# Editing a minibinder against a T9SS sorting domain

The binder covers a patch of strands and loops on a T9SS type A sorting domain-containing protein from a Saprospiraceae bacterium. This surface combines aromatic and aliphatic side chains, acidic residues and exposed backbone. All structures and binding effects described here, however plausible, are predictions rather than measurements.

Target sequence: MEFFPNPTEGQVTIRKSNVDLIIQDIKVVNTLNGLSHFETSGFTAKENEIKLYLDDIPAGAYYIQLQTNKGQMTKKIVKMQ

Starting binder sequence: MSEKEEKLRKIIRRYIRNVLSMGEPSEEALRRNTRNFIELLRRMGYSKEEIREAAEELPEYYPEIPEERVREFLEELQ

This is the structural model for those sequences.
């Protein structure tokens, strides 16, 4: 699974490496204070790419946490301005 | 007040755009996630009235937000 661009100025694309992978939950949290900026649960995201909009969250480092039909994945990204 | 309202509009806008990017959720999943999001906003200190007002203003400030999605959001706030 690929996350780009990193660093990002606002939008992150999550691209699946496996067509059988289903993203069920997404959570975006600040690495320092743990504040959540986006959460979903119980979705069935089958698209090969998901665009995640982070335009107005503070600059800093974030975890993108995914729950999938094949397990949990976590990626650290950097939000610029 | 205008800064608080603008911030809330941006938070709701971002939620709606991110949900739309995840494909076509079931109506049940969409309603549940919207209710959970509203509960999160309430825990952050936004009143129901503040949330309603911000959502109603979204099409005026952000024309890319479909009015239908705003209407669906407001239904869960009822």
């Amino acid at each position: 699974m690929e996350f780009f661009p990193n660093p990002t100025e606002g939008q992150v694309t999550i691209r699946k490496s496996n067509v059988d992978l289903i993203i069920q939950d997404i959570k975006v949290v600040n690495t320092l204070n743990g504040l959540s900026h986006f959460e979903t649960s119980g979705f069935t995201a089958k698209e090969n790419e998901i665009k995640l909009y982070l335009d107005d969250i503070p600059a800093g480092a974030y975890y993108i946490q995914l729950q999938t039909n094949k397990g949990q994945m976590t990626k650290k990204i950097v939000k610029m301005q | 007040m205008s800064e608080k309202e603008e911030k809330l509009r941006k938070i709701i806008r971002r939620y709606i755009r991110n949900v739309l990017s995840m494909g076509e959720p079931s109506e049940e999943a969409l309603r549940r996630n919207t209710r959970n999001f509203i509960e999160l906003l309430r825990r952050m200190g936004y009143s129901k009235e503040e949330i309603r007002e911000a959502a109603e203003e979204l099409p005026e400030y952000y024309p890319e937000i479909p009015e239908e999605r705003v209407r669906e959001f407001l239904e869960e706030l009822q």

The 78-residue binder lays helix 1 across target residues Phe38, Phe43 and Tyr53, while the following loop and helix 2 also meet Phe43. Each candidate is made from the best design so far, called the current lead, and compared with it.

## p.Arg17Leu

The edit p.Arg17Leu yields a candidate predicted to grip the target about as firmly as the current lead, which stays. Leucine in helix 1 keeps arginine's contact with target Tyr53 but cannot form its salt bridge to Asp55, and binder Met22 loses touch with target Phe38. The salt bridge appears dispensable.

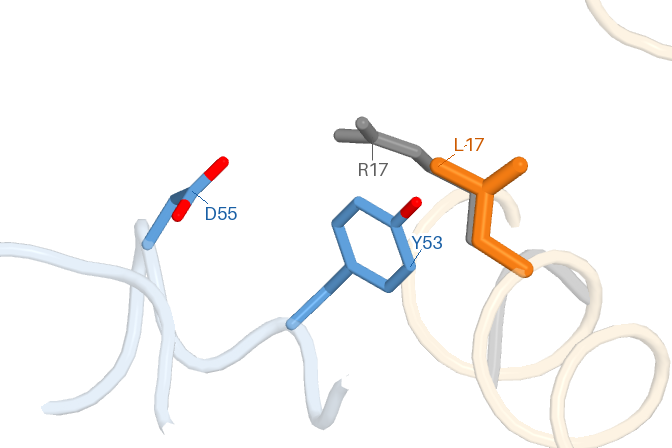
p.Arg17Leu beside target Tyr53 and Asp55, with the old side chain gray, the new one orange and target residues blue. These views use one predicted model apiece and draw its polar contacts as dashes; the text counts only contacts that most of the models share.

## p.Lys10Gln, p.Arg17Val and p.Ser21Glu

With p.Lys10Gln, p.Arg17Val and p.Ser21Glu, predicted recognition of the target is far poorer than in the current lead. No reliable pose emerges. The edits remove positive charges near target Asp56 and Asp55 and replace a serine hydrogen-bonded to the backbone of target Lys51. A more negative helix 1 may suit this acidic edge poorly.

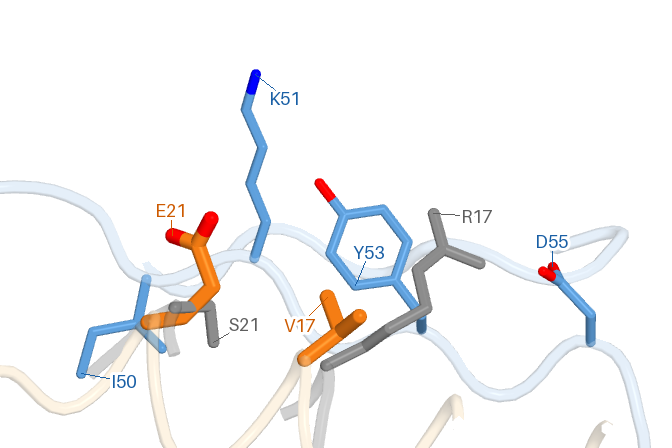
p.Ser21Glu and p.Arg17Val near target Lys51, Tyr53 and Asp55.

## p.Arg14Ile

The edit p.Arg14Ile is expected to leave the binder less able to bind. Arginine reaches from helix 1 to target Tyr53, Leu54 and Ile57, whereas isoleucine touches only Asp56. Binder Arg13 gains a salt bridge to target Asp56 and binder Val19 meets target Phe38, but these apparently cannot compensate for the lost reach.

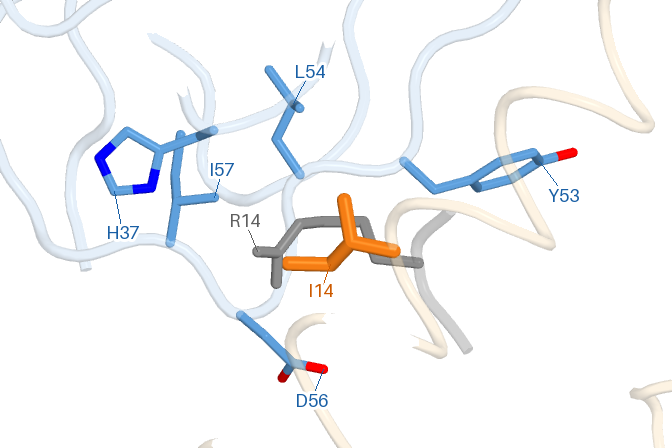
p.Arg14Ile among target Tyr53, Leu54, Asp56 and Ile57.

## p.Arg13Leu, p.Met22Glu and p.Arg32Leu

After p.Arg13Leu, p.Met22Glu and p.Arg32Leu, the computed affinity is far lower, and the pose is uncertain. Both arginines only graze the target in the current lead, but Met22 nestles among target Ile26, Phe38, Thr40 and Phe43. Burying a charge there is a likely cost, although it is not tested alone.

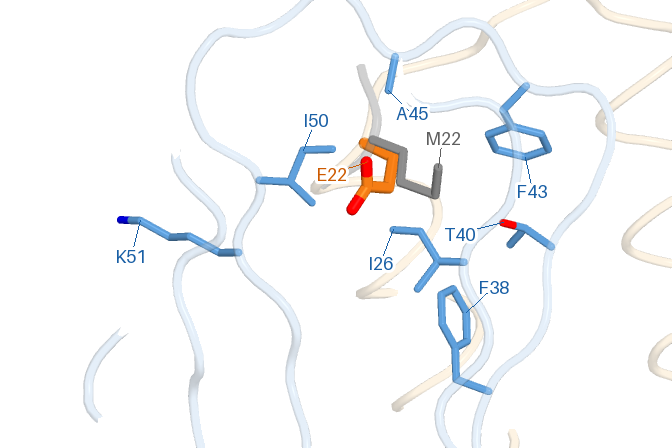
p.Met22Glu, laid onto the earlier design's pose, among target Ile26, Phe38, Thr40 and Phe43.

## p.Arg13Gly, p.Ala29Leu and p.Arg32Tyr

The candidate with p.Arg13Gly, p.Ala29Leu and p.Arg32Tyr is predicted to bind less strongly. It cannot be placed with confidence. Ala29 in helix 2 originally rests against target Phe43, where leucine may be too large, and glycine may loosen helix 1.

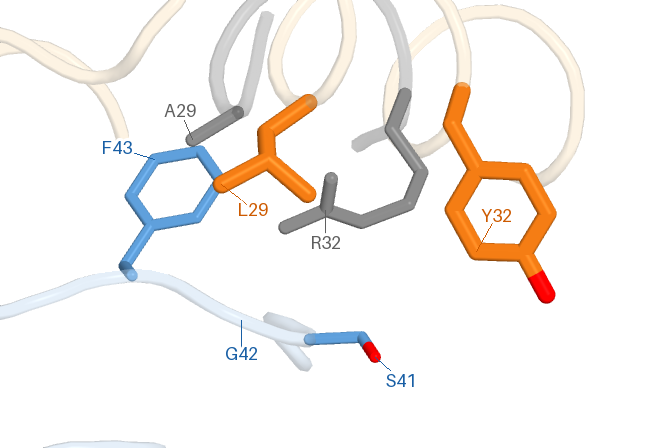
p.Ala29Leu and p.Arg32Tyr beside target Ser41, Gly42 and Phe43.

## p.Arg13Leu, p.Arg17Leu and p.Met22Tyr

Together, p.Arg13Leu, p.Arg17Leu and p.Met22Tyr yield a binder with a far weaker predicted grip and no dependable pose. Leu17 is tolerated alone, so suspicion falls on the other edits or the combination. A rigid tyrosine may not fit between target Ile26, Phe38 and Phe43 as flexible methionine does.

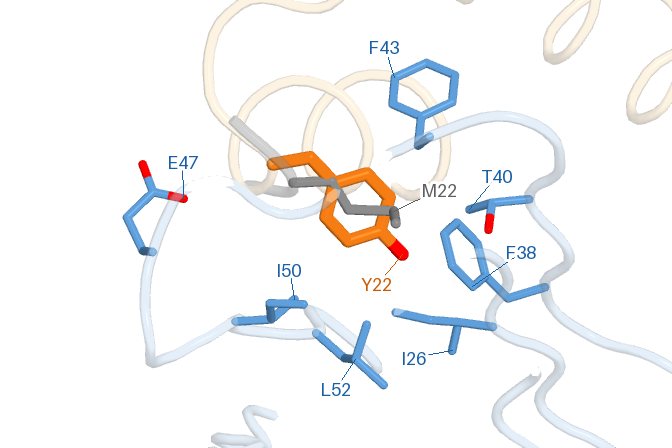
p.Met22Tyr among target Ile26, Phe38, Thr40 and Phe43.

## p.Lys10Gln, p.Asn18Ile and p.Ser21Met

With p.Lys10Gln, p.Asn18Ile and p.Ser21Met, modelled recognition is far poorer, and the binding mode is unresolved. In the current lead, Asn18 and Ser21 hydrogen-bond to the backbone of target Tyr53 and Lys51, respectively. Their nonpolar replacements lack suitable side-chain groups, which may explain the decline.

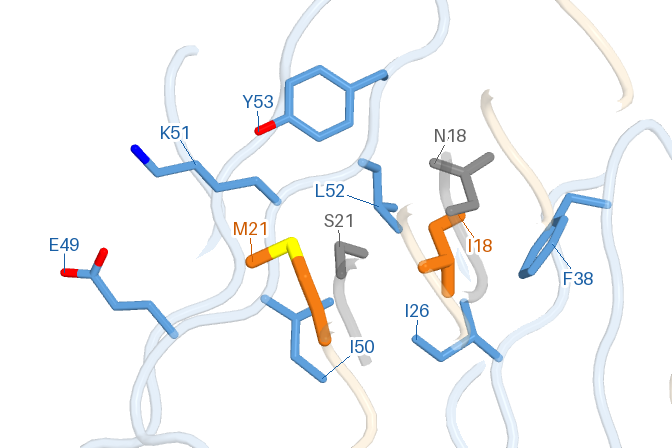
p.Asn18Ile and p.Ser21Met near target Phe38, Lys51, Leu52 and Tyr53.

## p.Tyr15Phe, p.Met22Leu and p.Pro25Thr

The edits p.Tyr15Phe, p.Met22Leu and p.Pro25Thr are expected to leave the binder better able to bind, and this candidate becomes the current lead. Phe15 only brushes target Phe38, against which tyrosine rested. Leu22 keeps target Ile26, Phe38 and Phe43 but not Thr40, and Thr25 in the loop retains Phe43.

Binder Arg14 trades target Tyr53 and Leu54 for a hydrogen bond to the His37 backbone and a salt bridge to Asp56. Binder Arg13 pairs with target Asp55. Leucine's compact, nonpolar shape may help seat the helix, but no single edit can be credited.

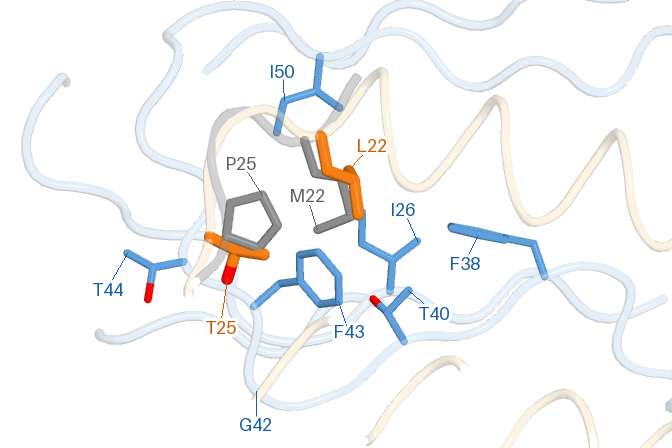
p.Met22Leu and p.Pro25Thr near target Ile26, Phe38 and Phe43.

## p.Arg17Trp

After p.Arg17Trp, the predicted affinity is far lower. Tryptophan keeps target Tyr53 and loses the Asp55 salt bridge, just as the tolerated leucine does, so bulk is the likelier problem. Nearby, binder Arg13 switches from target Asp55 to Asp56, while binder Arg14 gains and Ser21 loses contact with target Tyr53.

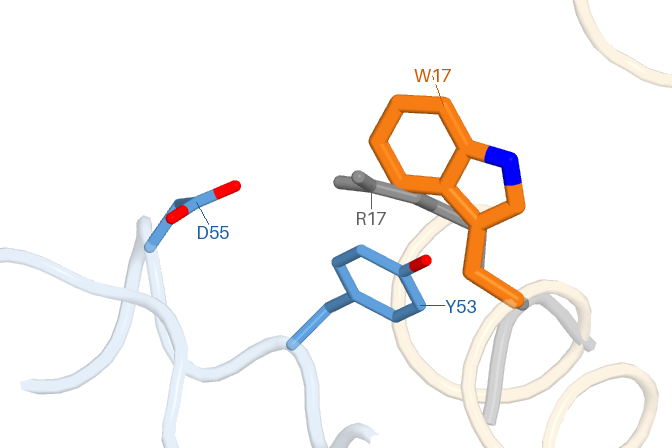
p.Arg17Trp beside target Tyr53 and Asp55.

## p.Arg14Lys, p.Arg17Lys and p.Asn33Gly

The candidate with p.Arg14Lys, p.Arg17Lys and p.Asn33Gly is computed to bind far less strongly. No trustworthy pose is found. Lysine preserves charge but not arginine's broad hydrogen-bonding group, which may matter at position 14. Glycine also removes the helix 2 side chain that touches target Thr40 and Phe43 and bonds to the Ser41 backbone.

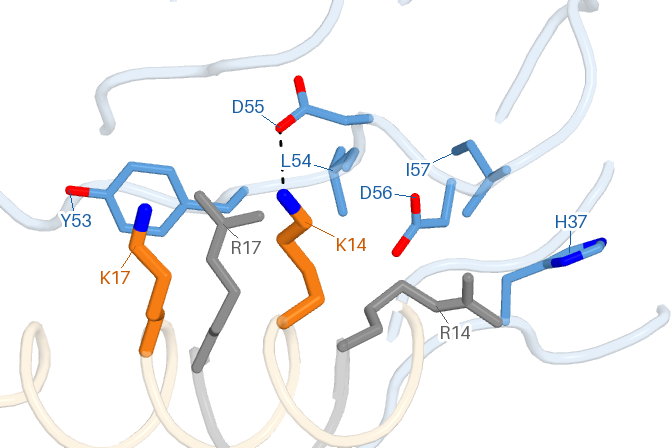
p.Arg14Lys and p.Arg17Lys near target His37, Tyr53, Asp55 and Asp56.

## p.Arg17Val

The edit p.Arg17Val yields a binder predicted to grip about as firmly as the current lead, which is retained. Valine touches target Tyr53 without the Asp55 salt bridge, and binder Val19 gains target Phe38. A modest aliphatic side chain again seems sufficient.

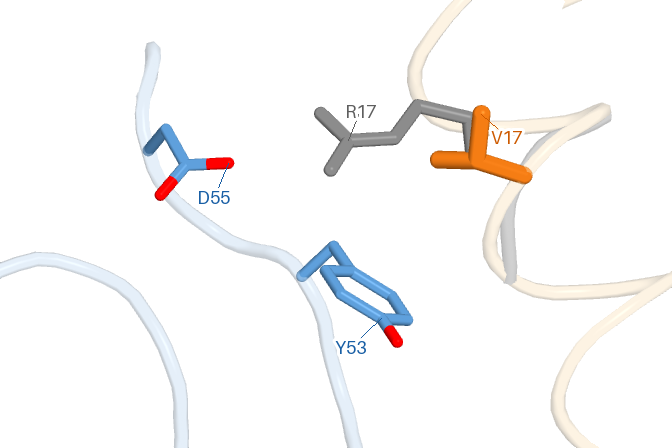
p.Arg17Val beside target Tyr53 and Asp55.

## p.Arg14Gln, p.Arg17Ala and p.Arg32Ser

With p.Arg14Gln, p.Arg17Ala and p.Arg32Ser, predicted recognition is far poorer, and no clear pose remains. Glutamine cannot form a salt bridge with target Asp56, and alanine offers Tyr53 little surface. Serine may be too short to reach the target Ser41 backbone, to which Arg32 now bonds. Any of these could contribute.

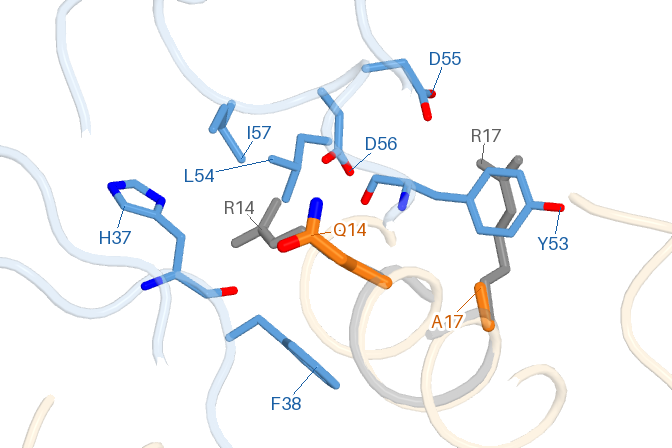
p.Arg14Gln and p.Arg17Ala, laid onto the earlier design's pose, near target His37, Tyr53, Asp55 and Asp56.

## p.Ser21Phe

The edit p.Ser21Phe is expected to leave the binder far less able to bind. Phenylalanine still touches target Tyr53 but forfeits serine's hydrogen bond to the Lys51 backbone, and binder Leu22 loses target Ile26. This position seems to need a small, polar side chain.

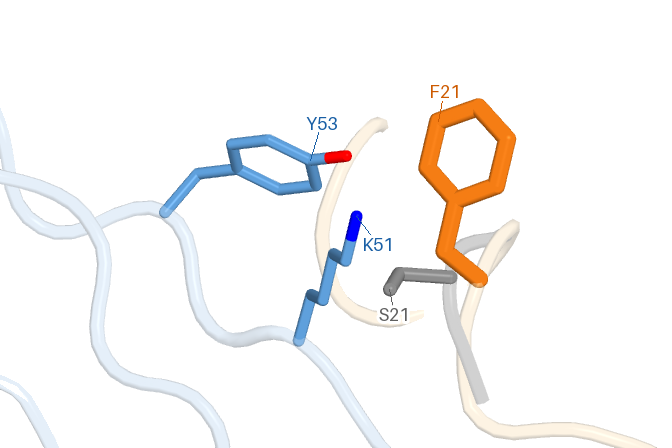
p.Ser21Phe beside target Lys51 and Tyr53.

## p.Leu40Lys

After p.Leu40Lys, the computed affinity is higher, and this candidate becomes the current lead. Leucine in helix 2 makes no lasting target contact, whereas the longer lysine donates a hydrogen bond to the backbone of target Ser36, plausibly extending the interface. Binder Val19 gains target Phe38, while binder Leu22 loses target Ile26.

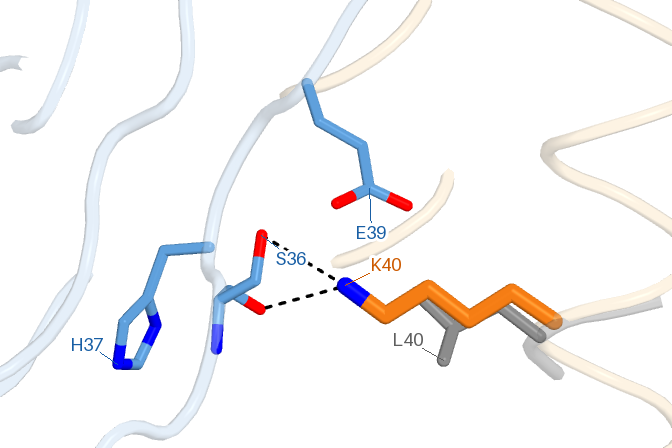
p.Leu40Lys near target Ser36, His37 and Glu39.

## p.Asn18Trp, p.Thr25Phe and p.Asn33Gln

The candidate with p.Asn18Trp, p.Thr25Phe and p.Asn33Gln is predicted to bind far less strongly. Its placement is uncertain. Asn18 fits against target Phe38, Leu52 and Tyr53, where tryptophan may crowd out its backbone hydrogen bond. The other edits add bulk beside target Phe43, so the cause is not isolated.

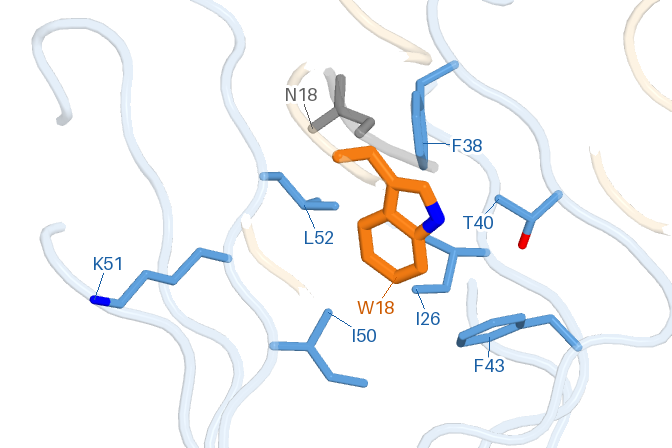
p.Asn18Trp near target Phe38, Lys51 and Leu52.

## p.Met1Gly, p.Thr25Pro and p.Tyr61Lys

Together, p.Met1Gly, p.Thr25Pro and p.Tyr61Lys yield a binder with about the same predicted grip, and the current lead stands. Binder positions 1 and 61 have no persistent target contact, and proline meets target Phe43 as threonine does. Thr25 therefore seems inessential.

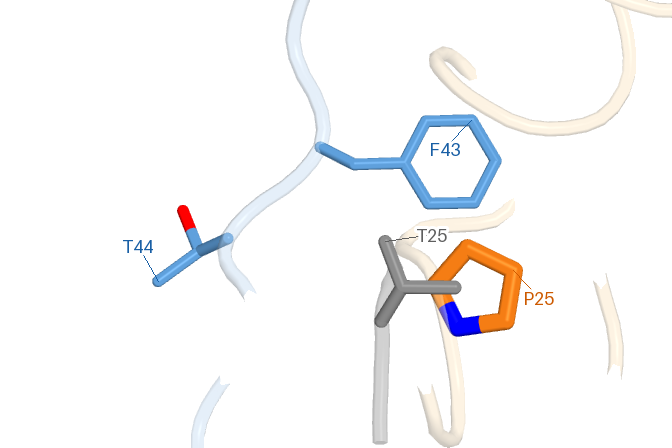
p.Thr25Pro beside target Phe43 and Thr44.

## p.Arg69Lys

In the p.Arg69Lys candidate, modelled recognition roughly equals that of the current lead, and the edit is not kept. This helix 4 position keeps its charge and makes no stable target contact with either side chain.

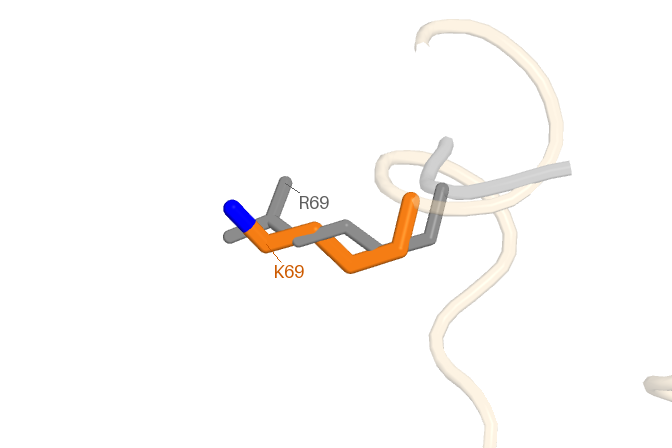
p.Arg69Lys, with no target residue close enough to be drawn.

## p.Met1Gly, p.Val19Thr and p.Leu20Glu

The edits p.Met1Gly, p.Val19Thr and p.Leu20Glu are expected to leave the binder better able to bind, and all are carried forward. Threonine, shaped like valine, keeps target Phe38 and Phe43, while binder positions 1 and 20 form no steady target contacts. Binder Leu22 regains target Ile26, and binder Arg13 loses its salt bridge to target Asp55. These contacts do not clearly explain the gain.

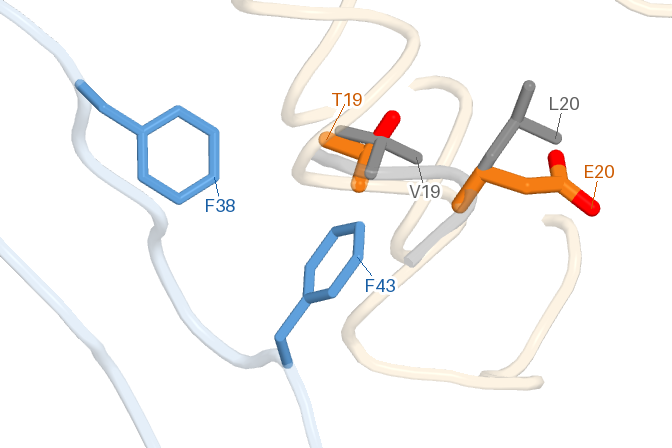
p.Val19Thr and p.Leu20Glu, with target Phe38 and Phe43.

## The resulting design

The last candidate is the best overall, with a confidently modelled interface and far stronger predicted binding than the start. It carries p.Met1Gly, p.Tyr15Phe, p.Val19Thr, p.Leu20Glu, p.Met22Leu, p.Pro25Thr and p.Leu40Lys.

Final binder sequence: GSEKEEKLRKIIRRFIRNTESLGETSEEALRRNTRNFIEKLRRMGYSKEEIREAAEELPEYYPEIPEERVREFLEELQ

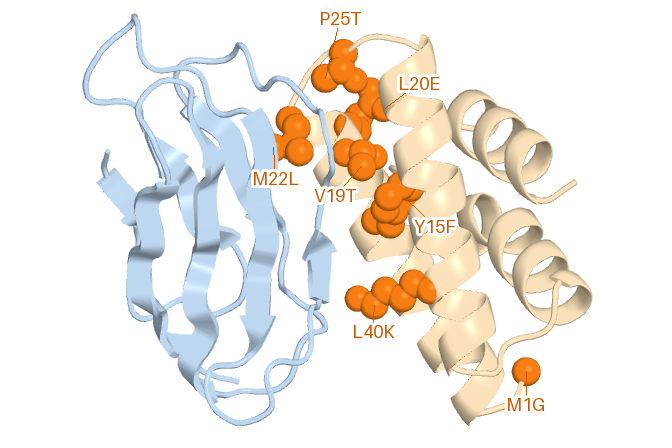
The final complex, with the target pale blue, the binder pale orange and side chains that differ from the start as orange spheres.

## What this target wants from a binder

The predictions favor moderate-sized side chains over the target's nonpolar patch: binder Leu22 against Ile26, Phe38 and Phe43, supported by threonine or valine at binder position 19 and threonine or proline at 25.

Around this patch, they favor hydrogen bonds to the target backbone: binder Arg14 to His37, Asn18 to Tyr53, Ser21 to Lys51, Arg32 and Asn33 to Ser41, and Lys40 to Ser36. Single edits support the choices at positions 14, 21 and 40, while the others rest on contacts and combined edits. Basic residues on helix 1 complement target Asp55 and Asp56, although binder position 17 also accepts leucine or valine against target Tyr53.

The predictions argue against tryptophan at binder position 17, phenylalanine at 21 and isoleucine at 14. Less certainly, they discourage glutamate or tyrosine at 22 and replacing either Asn18 or Asn33.